Side-chain substitutions in a minibinder against the ferric uptake regulation protein

The target was the bacterial ferric uptake regulation protein.

Target sequence: MVTKTKLYRKPLQDRGIKPTYQRLRILEYLKKHENHPTVEMIYEDLIKEIPTISKTTIYNTLNALLEKGMIHTITITGTETRYDHKVSPHHHFLCKRCGKIIDIDIECPYVGKKEFDGHRIKEIHGYFKGICRECLKKKDRS

Starting binder sequence: SPFTEAELYVIKRNLMAIRAVAKKEYVRLRRAGKAESRKGRILFDLPLSLDEMILHVHFAIDDAEDERKANQ

Backbone model:
């Protein structure tokens, strides 16, 4: 059951997206989970409660949300699309050992810059790759 | 809305109970390989319709709460 319909109903309506039950559940999933999910992850969790849901419905819903600027894609792995409900500027860190994607708040001098060398900038994405703090602790201890 | 907040909660609870039965039966038929049967097709559509009806009742409850707060 959608637990906070007021949080999701009006944002969808304001953007011309009909607030159907499955669309509300997908949006709620994205906002409740900090795991930057794939379509498959959303499907595997939602099918348990919505036995009639399809990957097609999830994909079409995510595309509608992307089109209206309500979510962004994360392609830091190069092999799969992840979805991020945070639309404010921020960057991502991929741990090459555990595969976790971590939100990072690093100040970039180009954030907010609309042009560079005559080019119009529409998006800036910071992708950082390395070994996360938790993986370094395990290595240092053993 | 012509329904009180209390009446809306009763309607929601009853629709949720009906949906629970329909969803269980659909999953049972799907596991038995009978999702394409006449009964399976009906029980596919019924939870979808109940989900939307329950959502609209939930919207009405939210609207009634907003009206009550605006009148305090």
């Amino acid at each position: 059951m959608v637990t906070k319909t007021k949080l999701y109903r009006k944002p969808l309506q304001d953007r011309g997206i009909k607030p159907t039950y499955q669309r509300l559940r997908i949006l709620e999933y994205l906002k409740k989970h900090e795991n930057h999910p794939t379509v498959e992850m959303i499907y595997e969790d939602l099918i348990k409660e919505i036995p009639t849901i399809s990957k097609t419905t999830i994909y079409n819903t995510l595309n509608a949300l992307l089109e209206k600027g309500m979510i962004h894609t994360i392609t830091i792995t190069g092999t799969e699309t992840r979805y991020d409900h945070k639309v404010s500027p921020h960057h991502h860190f991929l741990c090459k050992r555990c595969g976790k994607i971590i939100d990072i708040d690093i100040e970039c001098p180009y954030v907010g810059k609309k042009e560079f060398d005559g080019h119009r900038i529409k998006e800036i994405h910071g992708y950082f790759k390395g070994i996360c703090r938790e993986c370094l602790k395990k290595k240092d201890r053993s | 809305s012509p329904f009180t907040e209390a009446e809306l909660y009763v309607i929601k609870r009853n629709l949720m109970a009906i949906r629970a039965v329909a969803k269980k039966e659909y999953v049972r038929l799907r596991r038995a390989g009978k999702a394409e049967s006449r009964k399976g097709r009906i029980l596919f559509d019924l939870p979808l319709s109940l989900d939307e009806m329950i959502l609209h009742v939930h919207f009405a409850i939210d609207d009634a709460e907003d009206e009550r707060k605006a009148n305090q």

All structures and binding effects described here were computed, not measured.

The first variant applied M16->L + D62->T + D63->W to the starting design, the initial baseline. Binder M16 had grazed target M1, D62 had hydrogen-bonded to target T5 and rested against K6, and D63 had formed a salt bridge with target R9. The substitutions seemed to leave predicted affinity far lower. No reliable bound structure emerged, but removing two acids beside a lysine and an arginine plausibly cost electrostatic attraction.

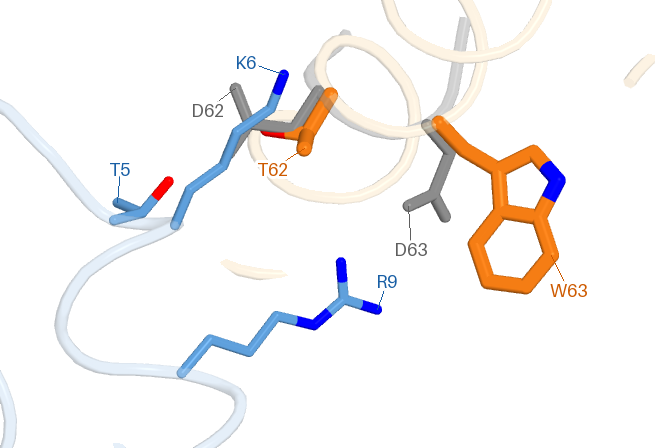
D62->T + D63->W overlaid on the baseline pose near target T5, K6 and R9, with old side chains gray, new ones orange and target residues blue. The close-ups each come from a single predicted structure, whose polar contacts are dashed; the text counts only contacts that most of the models share.

In Y26->W + F44->T + L55->S, the original Y26 had lain against target P51, F44 against target T52, and L55 against target T20, Y21 and L24. Computed binding came out far weaker than for the baseline, with no dependable pose. A small, polar serine would cover the leucine's largely nonpolar patch poorly, although its effect was not isolated.

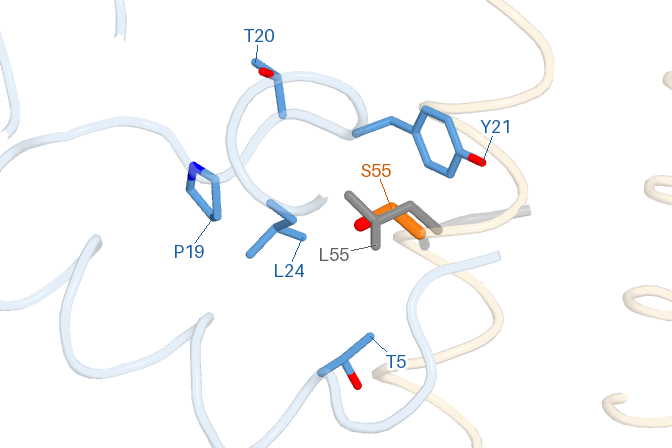
L55->S overlaid on the baseline pose near target T20, Y21 and L24.

E52->W replaced a glutamate that touched target T20 and hydrogen-bonded to the backbone of Y21. Introducing it lowered predicted binding sharply and left the binder's placement uncertain. Tryptophan probably could not reproduce the hydrogen bond, and its bulk may have been hard to accommodate.

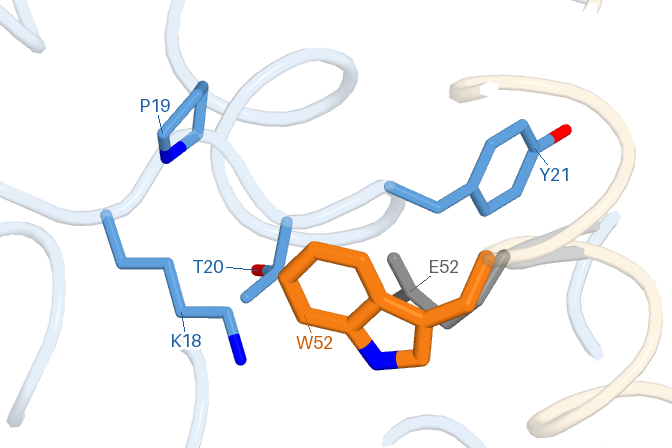
E52->W overlaid on the baseline pose near target T20 and Y21.

Y26->F + E52->Q + F59->G altered the same glutamate, the tyrosine on target P51, and a phenylalanine lying against target R9, P19 and L24. The binder appeared to bind far less tightly in the prediction, and its new contacts could not be assigned. Glycine removed an entire aromatic side chain and glutamine removed a charge, so either could have contributed.

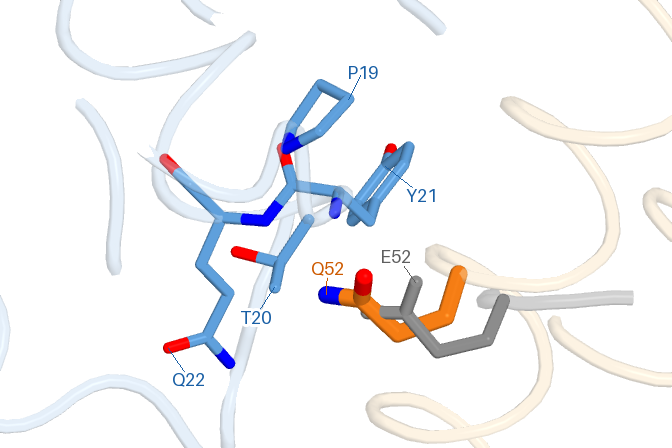
E52->Q overlaid on the baseline pose near target T20, Y21 and Q22.

Next came K23->A + E36->D + A60->Q. Binder K23 had hydrogen-bonded to the backbone of target E49 and touched P51, whereas binder E36 and A60 had no lasting target contact. The set seemed to leave predicted affinity about where it was, and it was not kept. A23 only brushed target P51, and binder L48 lost contact with target T52, but binder R19 took over the bond to target E49, perhaps compensating.

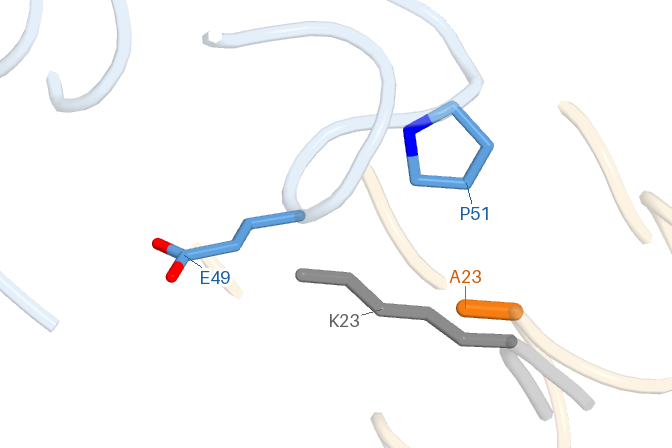
K23->A beside target E49 and P51.

E52->T exchanged the glutamate at target T20 and Y21 for a short, branched residue. Modelled binding came out far weaker than for the baseline, without a credible pose. Threonine can form hydrogen bonds, but it probably lacked the reach or charge that suited this stretch of target backbone.

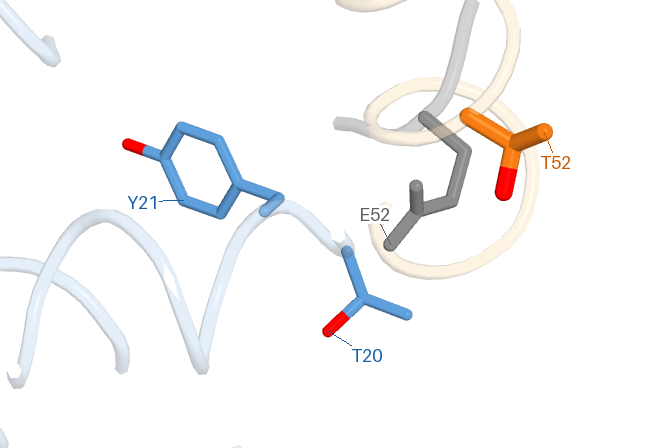
E52->T overlaid on the baseline pose near target T20 and Y21.

M16->Y placed an aromatic ring where methionine had just reached target M1. Introducing it lowered predicted binding. The complex was too uncertain to show why, though a rigid ring may have fitted less easily than a flexible chain.

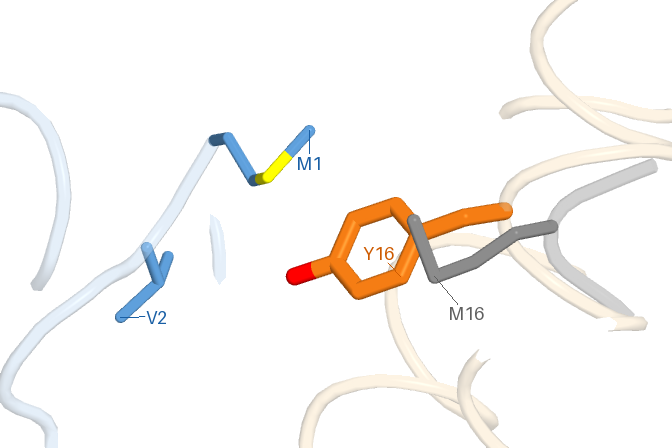
M16->Y beside target M1 and V2.

In L48->Y + E52->D + D66->Y, L48 had touched target T52, E52 had engaged target T20 and Y21, and D66 had paired with target K6. The binder was predicted to bind far less tightly, and no trustworthy pose was found. Aspartate kept the charge at position 52 but may have been too short, while the tyrosines added bulk and removed an acid.

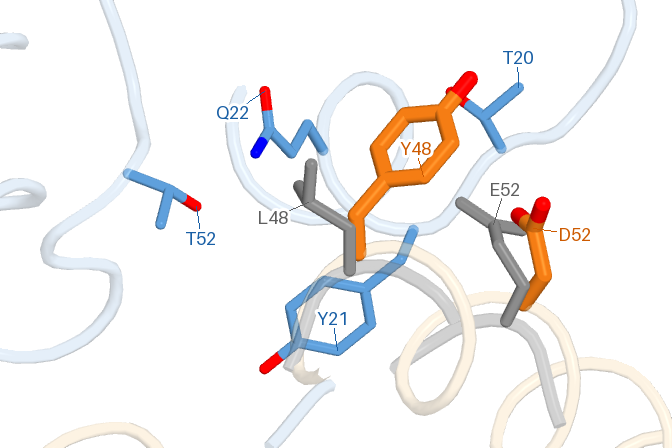
L48->Y + E52->D overlaid on the baseline pose near target T20, Y21 and T52.

K23->A was then made alone, removing the lysine that met target E49 and P51. It seemed to leave predicted affinity higher, and this variant became the baseline. A23 again skimmed target P51 while binder R19 bonded to the backbone of target E49, suggesting that the arginine served this site better. This time binder L48 kept its contact, which may explain the difference from the earlier triple substitution.

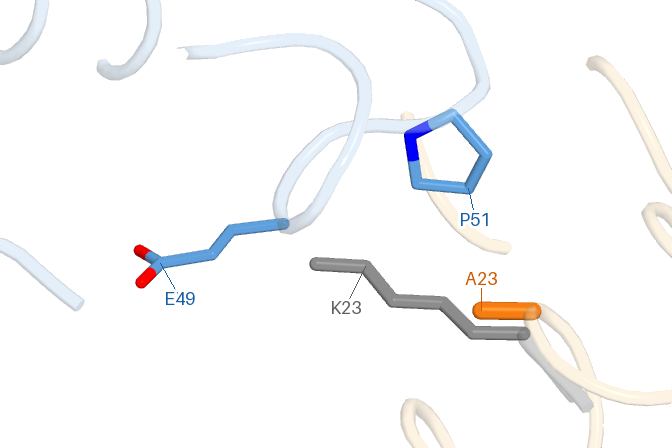
K23->A beside target E49 and P51.

With A23 in place, Y26->N + R30->Y + E52->N changed the ring on target P51, the arginine bonded to that proline's backbone, and the glutamate at target T20 and Y21. Computed binding came out far weaker than for the baseline, with no well-defined complex. The result fitted a need for glutamate at position 52, though disruption around the proline may also have mattered.

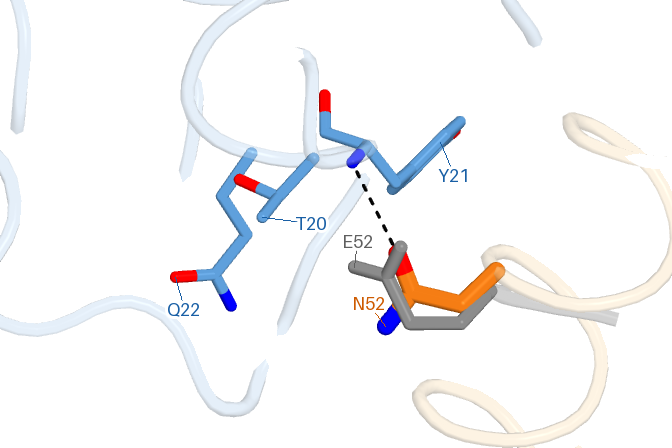
E52->N beside target T20, Y21 and Q22.

V27->G + F44->L + D51->M replaced residues resting on target P51, T52 and Y21, respectively. Introducing them greatly lowered predicted binding and left the pose unresolved. No single cause could be separated, but glycine both removes packing surface and tends to destabilize a helix.

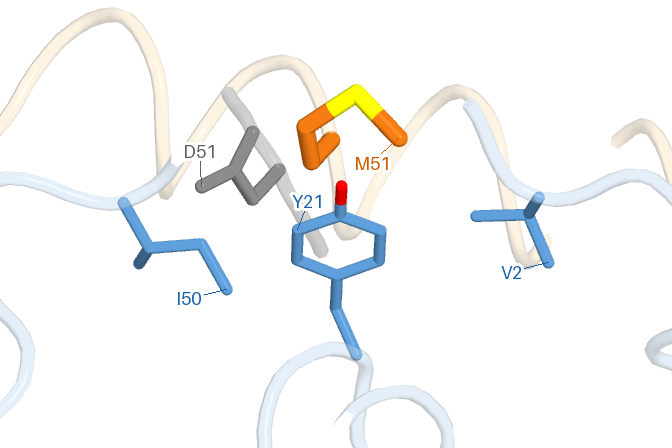
D51->M beside target V2, Y21 and I50.

F59->L changed a ring that, in this baseline, touched target T5, R9, P19 and L24. The modelled binder appeared to bind far less tightly and could not be placed reliably. Since leucine is also hydrophobic, the site probably needed the size or flat face of phenylalanine.

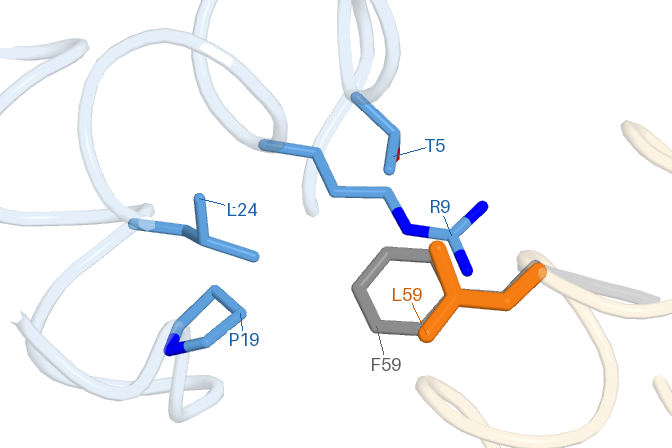
F59->L overlaid on the baseline pose near target T5, R9, P19 and L24.

In R19->L + A23->I + R30->G, the arginines had bonded to the backbone of target E49 and P51, respectively, and the alanine had grazed P51. The combination seemed to leave predicted affinity far lower, with no convincing pose. Neither leucine nor glycine has a side-chain hydrogen-bond donor, so the hold on this part of the target was probably lost.

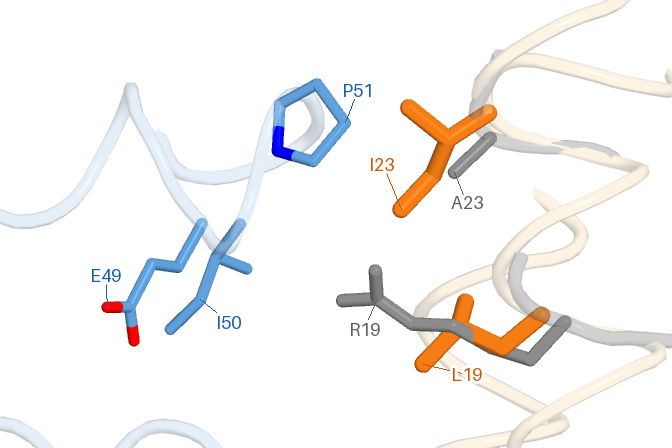
R19->L + A23->I overlaid on the baseline pose near target E49, I50 and P51.

F44->H + H58->Q + K69->E changed a ring on target T52, a histidine on target T5, and a lysine close to the like-charged target K6. Predicted binding came out stronger than for the baseline, and all three were carried forward. H44 kept the packing and added a hydrogen bond to the backbone of target T52, Q58 only brushed target T5, and E69 made no persistent contact. Binder P47 also came against target T52, and binder L55 against target T5. The new bond and relief of charge repulsion were both plausible contributors, but neither was tested alone.

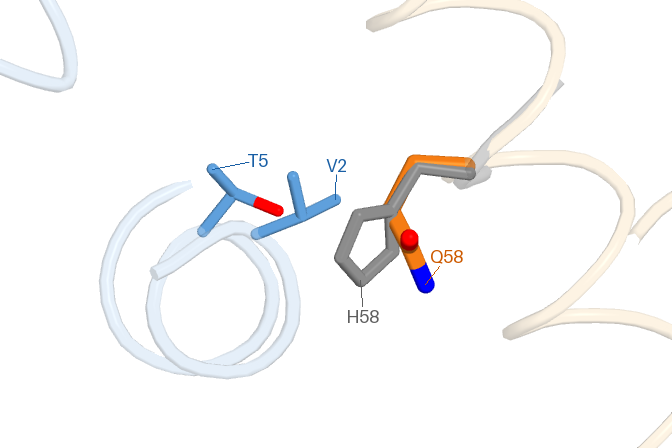
H58->Q beside target V2 and T5.

In K12->R + D51->G + D66->E, K12 had lacked a regular partner, D51 had lain against target Y21, and D66 had formed a salt bridge with target K6. The binder appeared to bind less tightly in the model. R12 barely reached target T3, G51 scarcely met target Y21, and E66 lost the salt bridge. Elsewhere, binder R19 gained a salt bridge with target E49, binder L48 met target Q22, and binder P47 shifted from target T52 to P51, while binder Y26 and L55 lost contact with target T52 and T5, respectively. The gains apparently failed to offset the losses.

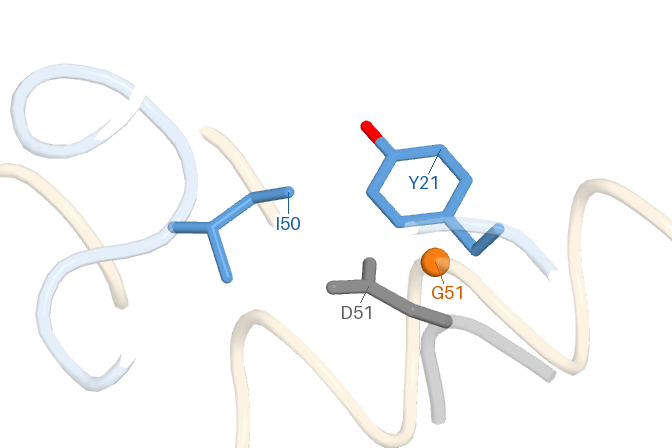
D51->G beside target Y21 and I50.

P47->L replaced a proline in the binder's second helix that rested on target T52. Introducing it raised predicted binding, and it joined the baseline. L47 kept that contact, binder R30 settled against target P51, and target T5 gained packing from binder Q58 and a hydrogen bond from binder D62 while losing binder L55. Leucine offers more nonpolar surface and suits a helix better than proline, so it may have improved how the whole helix sat.

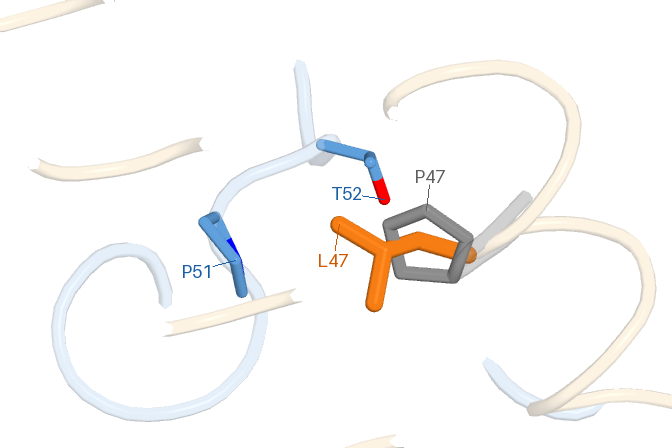
P47->L beside target P51 and T52.

M16->A shortened a methionine that now lay against target M1. Predicted affinity seemed to stay about where it was, and the baseline was retained. A16 made no consistent target contact, suggesting that this packing contributed little, even though the bulkier tyrosine had been unfavorable.

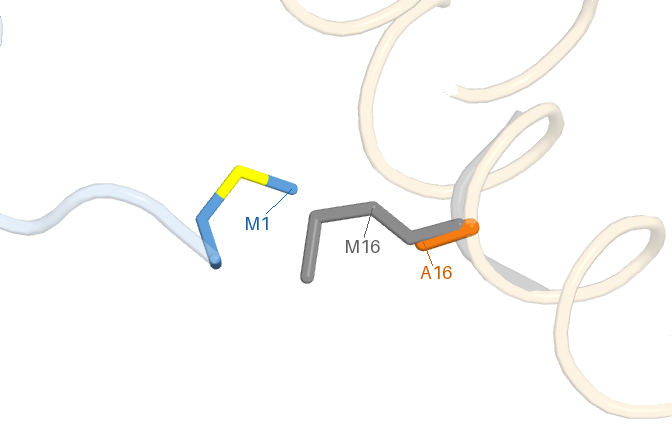
M16->A beside target M1.

The best design overall carried K23->A + F44->H + P47->L + H58->Q + K69->E. It was predicted to bind far better than the starting design, and its interface was modelled with confidence.

Final binder sequence: SPFTEAELYVIKRNLMAIRAVAAKEYVRLRRAGKAESRKGRILHDLLLSLDEMILHVQFAIDDAEDEREANQ

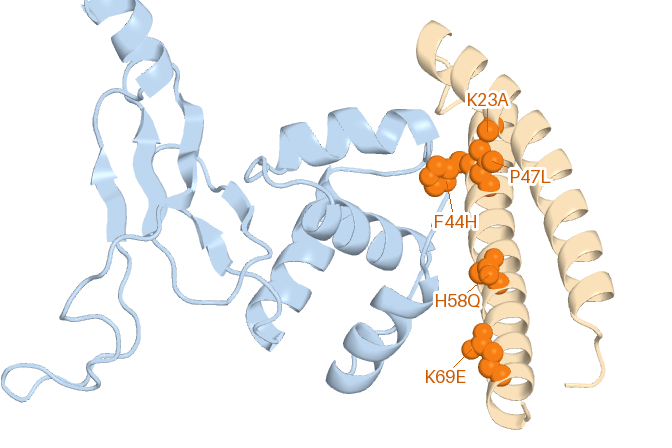
The final complex, with the target pale blue, the binder pale orange and side chains that differ from the start shown as orange spheres.

The predictions favored a binder centered on E52 and F59, where even single substitutions were very costly. Glutamate at 52 reached the backbone of target Y21, and phenylalanine at 59 covered target R9, P19 and L24. Combined substitutions gave less direct support for keeping binder D51 and the hydrophobic L55 against target Y21. Toward target K6 and R9, the favored binder surface was acidic, with D62, D63, E65 and D66, and lacked the lysine at 69.

Around target E49, P51 and T52, the favored design used binder R19 and R30 for backbone hydrogen bonds and binder Y26, V27, H44, L47 and L48 for packing. Single substitutions supported a small alanine at 23 and leucine over proline at 47. The predictions argued against replacing E52, shrinking F59 or putting tyrosine at 16, and, less directly, against placing glycine at helical contact positions or removing the acids that faced the target's positive charges.